# Fitting a nanobody to the NikR nickel-binding domain

The surface this nanobody covers has two parts: the face of a helix carrying histidines and other polar side chains, and a neighbouring serine-rich β-strand. It belongs to a protein annotated as containing the nickel-binding C-terminal domain of the transcription factor NikR.

Target sequence: MNYSSRSDAVRDAIHKFLQEHRWYHMLEHKSHFLLSLLYEEGSKHQVTEVLHRHNRVIHSSSHTHFDGRCADQLVLLGPGADIAALMRELAGVKDVRVCNCIV

Starting nanobody: QVQLQESGGGLVQAGGSLRLSCAASGSILSDYSVGWYRQAPGKQRELVAVIYDDSTLYADSVKGRFTISRDNAKNTVYLQMDSLRPEDTAVYYCNALSMSYGDGNYWGQGTQVTVSS

All structures and binding outcomes here are computed, and none has been measured. Residues are numbered sequentially along each chain, not by an antibody scheme.

At the start, the binder's CDR1, CDR2 and framework meet the target helix from K44 to N55, while CDR3 spans the helix and the strand around target S61. Each step changes the parent sequence, meaning the best binder so far.

## Step 1: L97F and N105I

With L97F and N105I in CDR3, predicted binding is far worse than the parent's. Binder L97 packs against target L51, H52, I58 and S61, while binder N105 hydrogen-bonds to target N55 and the I58 backbone. Phenylalanine adds bulk and isoleucine cannot make those bonds. Either could be responsible, and the variant has no reliable pose to examine.

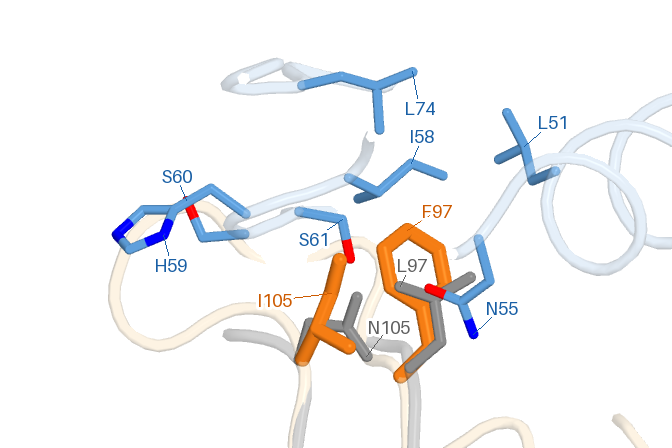
L97F and N105I near target L51, N55, I58 and S61, with old side chains gray, new ones orange and target residues blue. Each close-up shows one of several predicted models, with close polar atoms joined by dashes; some don't hold up in repeat predictions, and the text doesn't count them.

## Step 2: G104L

Engineered into CDR3, G104L is predicted to loosen binding greatly. The glycine's backbone hydrogen-bonds to target S61. No dependable pose emerges with leucine, perhaps because such a close approach to the strand leaves no room for a side chain.

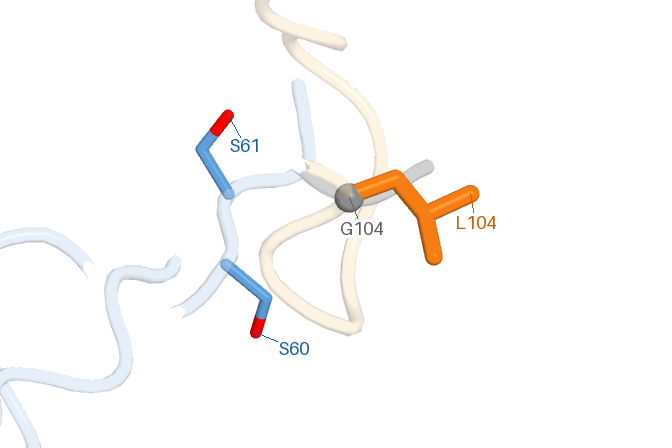
G104L beside target S60 and S61.

## Step 3: D53S and L97F

Given D53S in CDR2 and L97F in CDR3, the variant is expected to fall far short of the parent. Serine lacks the charge for binder D53's salt bridge to target K44, and the binder's placement becomes uncertain. L97F appears in two costly pairs, which makes it suspect without isolating its effect.

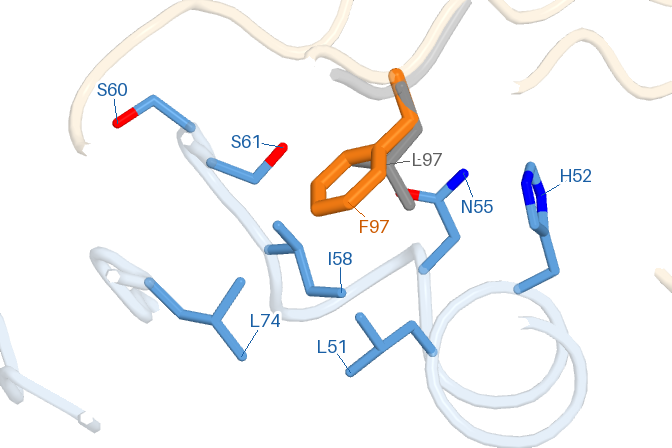
L97F near target L51, H52, I58 and S61.

## Step 4: L97S

In this binder, L97S sharply reduces predicted binding. The model cannot place the variant confidently. Leucine reaches both the target helix and the strand, and serine is probably too short to fill the space between them.

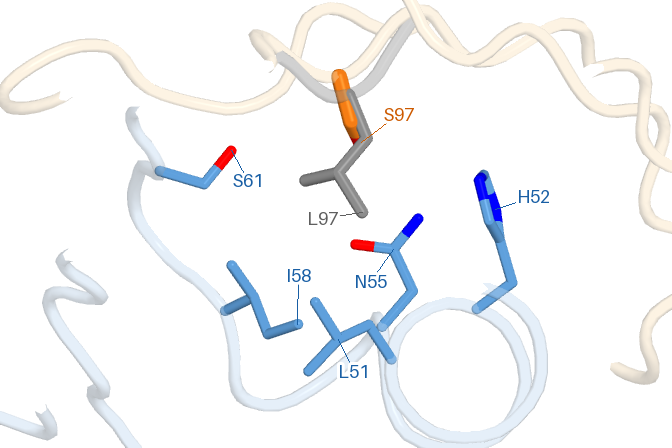
L97S among target L51, H52, N55, I58 and S61.

## Step 5: G102H

For G102H in CDR3, the prediction is a gain of affinity. Both glycine and histidine only graze target S61 and S62. The differences lie elsewhere: binder S100 and Y101 gain backbone-to-backbone hydrogen bonds with target H63, while binder L97 leaves target I58 and binder M99 leaves target T48. Replacing a flexible glycine may favor a loop shape that pairs with the strand. G102H is carried forward.

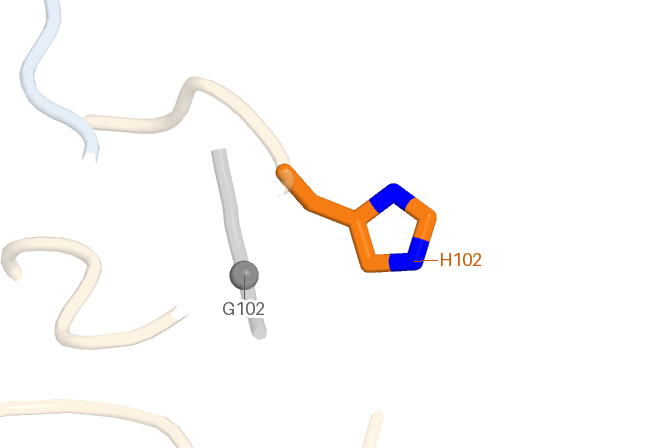
G102H, with no target residue close enough to be drawn.

## Step 6: S100L

Here is what S100L does: it lowers predicted affinity steeply. Binder S100 makes one of the new backbone bonds to target H63. Leucine could make it too, so that contact alone does not explain the loss. Its bulk may disturb the loop, but there is no trustworthy pose to check.

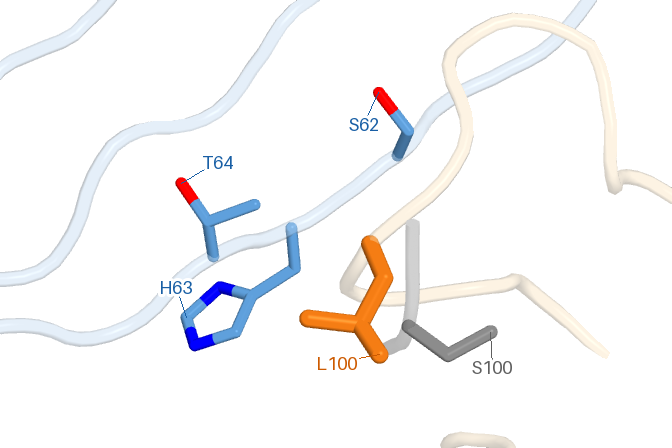
S100L beside target S62, H63 and T64.

## Step 7: L57M and D103Y

After L57M in CDR2 and D103Y in CDR3, modelled binding is better than the parent's. Methionine packs against target E49, as leucine does. Aspartate hardly reaches the strand, whereas tyrosine lies across target S60, S61, S62, Q73 and V75. Binder Y101 and G104 gain backbone hydrogen bonds to target S62 and S60, respectively, while binder S98 loses its bond to target S61.

A broad ring suits a patch of mostly short side chains, so tyrosine is the likelier contributor, though neither change is tested alone. Both join the parent sequence.

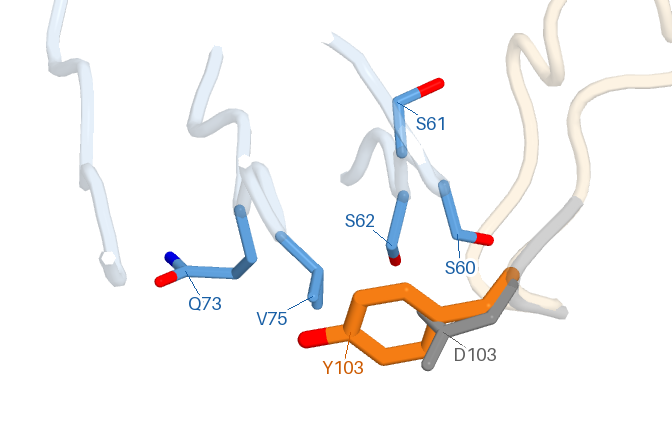
D103Y with target S60, S61, S62, Q73 and V75.

## Step 8: S98F

Introduced into CDR3, S98F is predicted to weaken binding greatly. Serine only brushes target S61 and H63. Phenylalanine packs against target T48, L51, H63 and D72 and restores the backbone bond to S61. However, binder Y37, L97 and M99 lose their packing on target H52, S61 and K44, respectively. The ring may gain its contacts by displacing others.

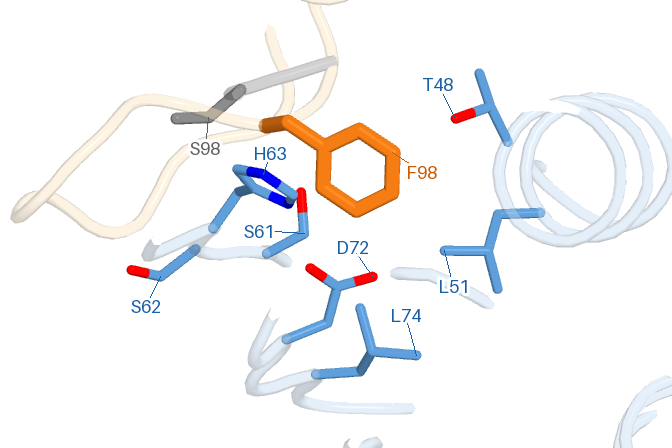
S98F among target T48, L51, S61, H63 and D72.

## Step 9: N105S

Given N105S, the variant is expected to bind far less well than the parent. Asparagine's amide bonds to both target N55 and the I58 backbone. Serine is also polar but makes neither bond, apparently for lack of reach. Binder S33 also stops packing on target H52, as does binder L97 on target S61.

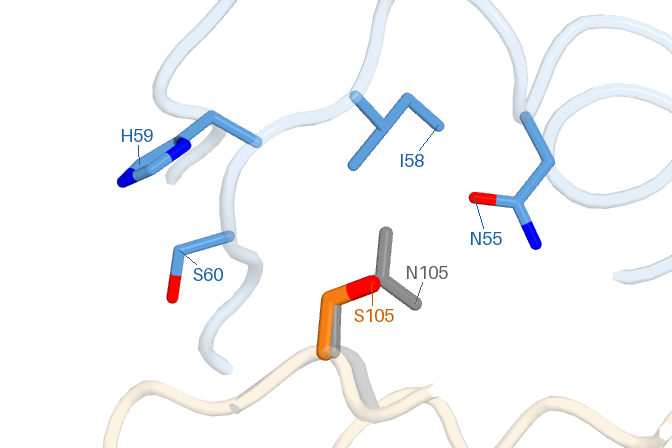
N105S near target N55, I58, H59 and S60.

## Step 10: N95H and S98R

Together in CDR3, N95H and S98R strongly reduce predicted binding. Histidine replaces an amide that hydrogen-bonds to target N55, and arginine puts a long, charged side chain where serine makes little contact. Crowding is plausible at either site, but with no settled pose their effects cannot be separated.

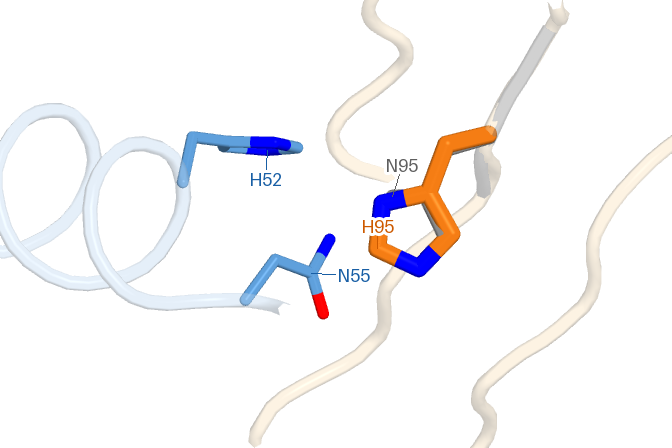
N95H beside target H52 and N55.

## Step 11: T56V and N95G

For T56V in CDR2 with N95G, the prediction is a large loss of affinity. Threonine only skims target H45, and valine makes no lasting contact. Glycine gives up the bond to target N55, and binder L97 shifts from target S61 toward N55 and I58. The missing amide is the likelier cause, although T56V may contribute.

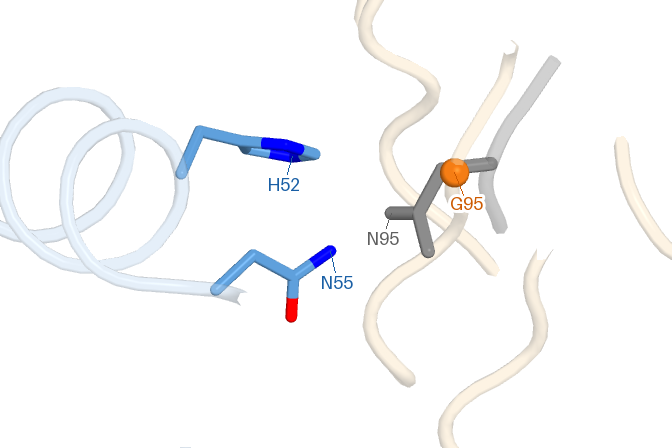
N95G near target H52 and N55.

## Step 12: Y52Q

As for Y52Q in CDR2, it keeps predicted affinity about the same. In this parent, tyrosine packs against target K44. Glutamine instead packs on and hydrogen-bonds to target T48, while binder L97 loses contact with target S61. The exchanges seem to balance, and the parent keeps tyrosine.

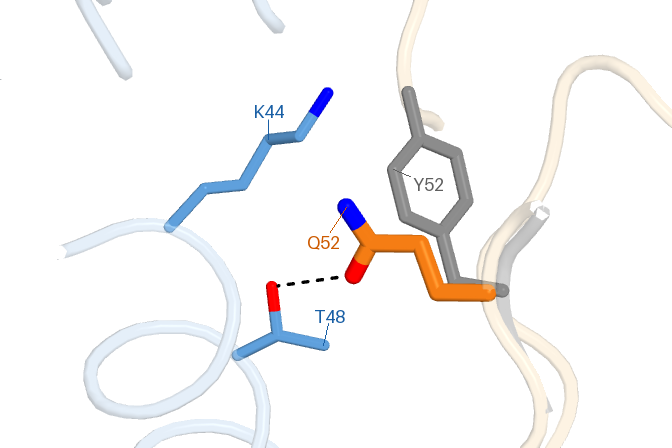
Y52Q with target K44 and T48.

## Step 13: M57V

Computed binding after M57V is on par with the parent's. Valine packs against target E49 as methionine does, though binder L47 loses contact with target R53. A smaller hydrophobic side chain seems sufficient here, but it offers no clear gain and methionine stays.

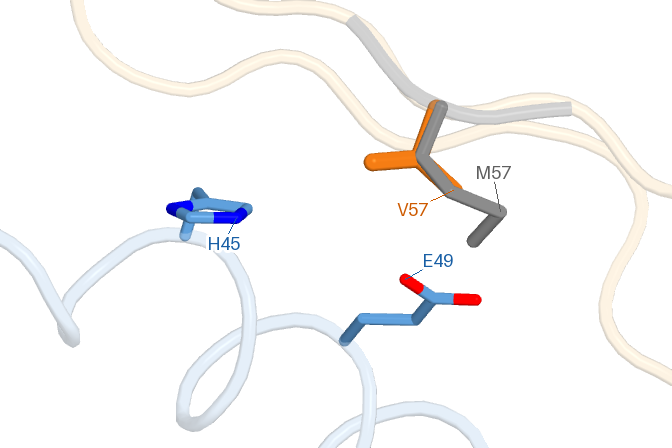
M57V beside target H45 and E49.

## Step 14: M57I

Placed in the parent sequence, M57I is predicted to tighten binding. Isoleucine extends the packing from target E49 to H45 and T48, although binder L97 loses contact with target L51. Branched like valine but one carbon larger, and less flexible than methionine, it may fit the helix face better than either. M57I is kept.

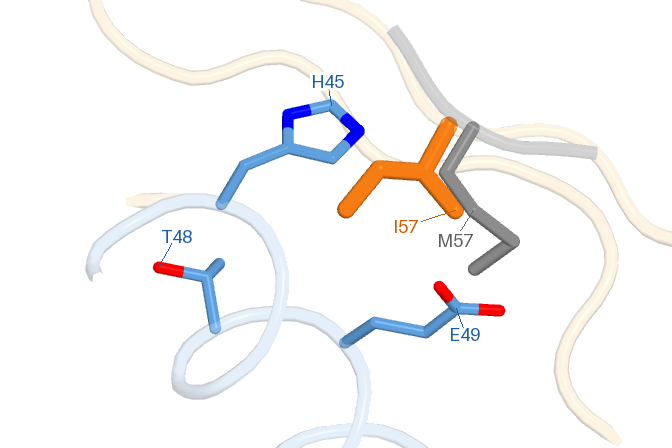
M57I with target H45, T48 and E49.

## Step 15: S33D and Y103D

Given S33D in CDR1 and Y103D, the variant is expected to fall well below the parent. Aspartate 33 keeps serine's hydrogen bond and packing with target H52. Aspartate 103 gives up the tyrosine's whole patch and scarcely meets target S60. That loss probably dominates, consistent with step 7, but the added charge at binder position 33 could also matter.

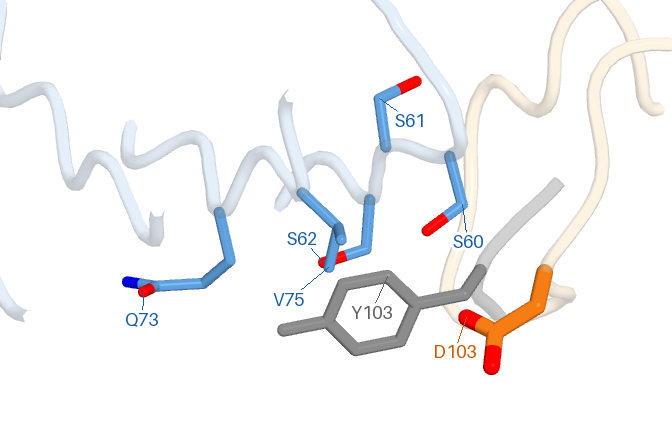
Y103D near target S60, S61, S62, Q73 and V75.

## Step 16: G104T

In this binder, G104T greatly reduces predicted binding. Glycine's backbone bonds to target S60 and S61 disappear, leaving threonine in only faint contact with target H59 and S60. Binder L97 and Y103 also lose their packing on target S61. As with leucine, a side chain here seems incompatible with the loop's close fit.

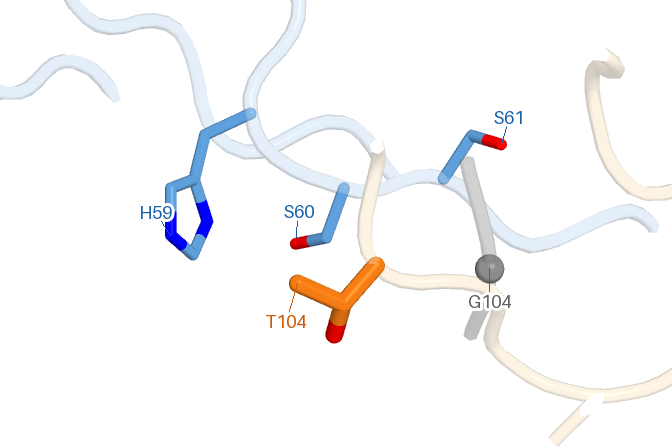
G104T beside target H59, S60 and S61.

## Step 17: S33R

For S33R, the prediction is a loss of affinity. Arginine still packs on target H52, and adds packing and a hydrogen bond with target T48 and a salt bridge to target D72. It loses serine's hydrogen bond to H52. The contacts alone do not explain the decline, though confining a long, charged side chain may cost more than it returns.

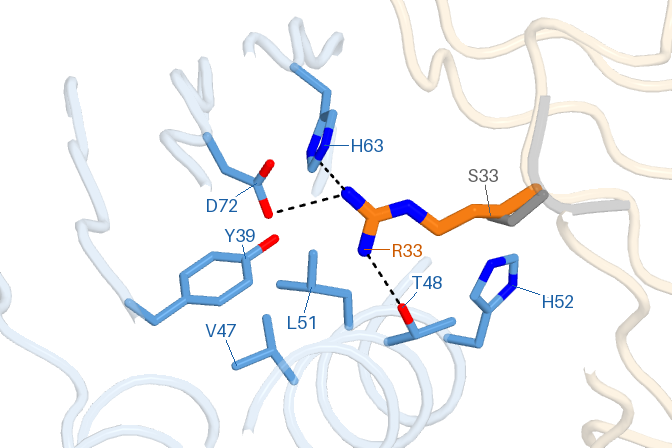
S33R among target T48, L51, H52 and D72.

## Step 18: L97S and S100N

Combining L97S and S100N lowers predicted affinity sharply, and no convincing pose results. In the parent, binder L97 packs on target H52 and S61, and binder S100 pairs with the backbone of target H63. L97S alone is costly in step 4 and could account for this result, so the effect of S100N remains unknown.

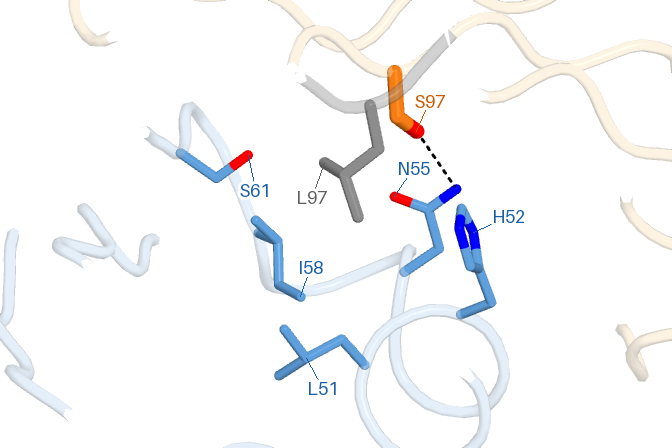
L97S near target L51, H52, I58 and S61.

## Step 19: L97Q

Modelled binding after L97Q is about equal to the parent's. Where leucine packs on target H52 and S61, glutamine packs on L51 and H52 and hydrogen-bonds to N55 and the L51 backbone. Read alongside serine, this suggests that the position needs enough length, and that a polar group is tolerated if it finds partners. The parent keeps leucine.

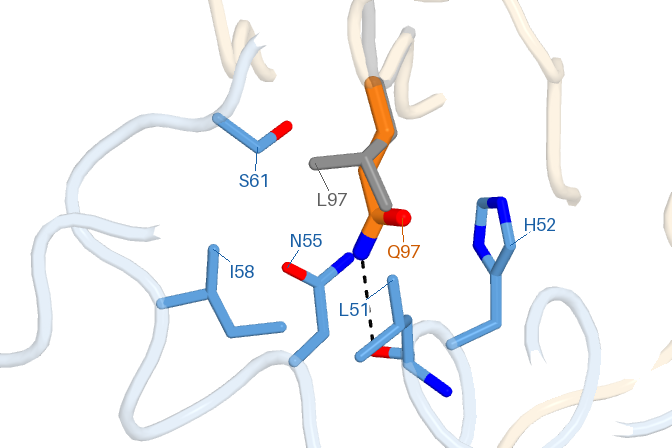
L97Q with target L51, H52, N55 and S61.

## The resulting design

The best design is the one from step 14, carrying L57I, G102H and D103Y relative to the start. Its interface is modelled with confidence, and its predicted binding is far better than that of the starting nanobody.

Final nanobody: QVQLQESGGGLVQAGGSLRLSCAASGSILSDYSVGWYRQAPGKQRELVAVIYDDSTIYADSVKGRFTISRDNAKNTVYLQMDSLRPEDTAVYYCNALSMSYHYGNYWGQGTQVTVSS

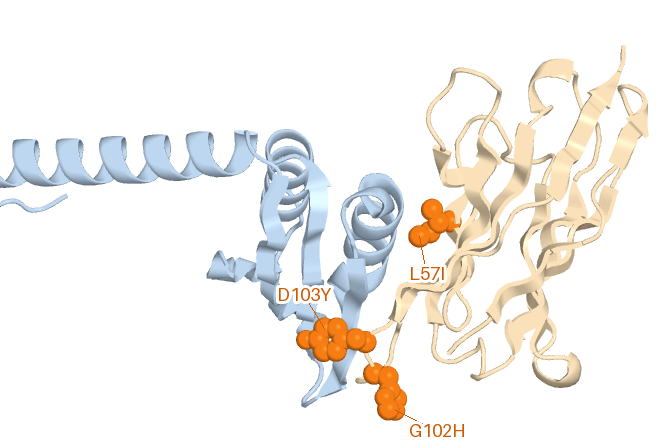
The whole final complex, with the target pale blue, the binder pale orange and side chains that differ from the start as orange spheres.

## What this target wants from a binder

On the helix, the predictions favor enclosing target H52 with binder S33, Y37, L47, V50 and L97, and offering target N55 hydrogen bonds from binder Y37, N95 and N105. Binder position 97 suits a medium-length side chain, either leucine or glutamine. Isoleucine at binder position 57 covers target H45, T48 and E49, while position 52 accepts tyrosine or glutamine. Binder D53 supplies a salt bridge to target K44, though its value is not tested alone.

On the strand, they favor a CDR3 backbone that hydrogen-bonds along target S60 to H63. That arrangement goes with serine at binder position 100, histidine at 102 and glycine at 104, plus a tyrosine at 103 that reaches target Q73 and V75.

The predictions argue against any replacement tried for binder G104, bulky side chains at 98 or 100, serine at 97 or 105, arginine at 33 and, less certainly, phenylalanine at 97 or losing the amide at 95. Extra contacts appear to help most when they leave the helix hydrogen bonds and the strand pairing intact.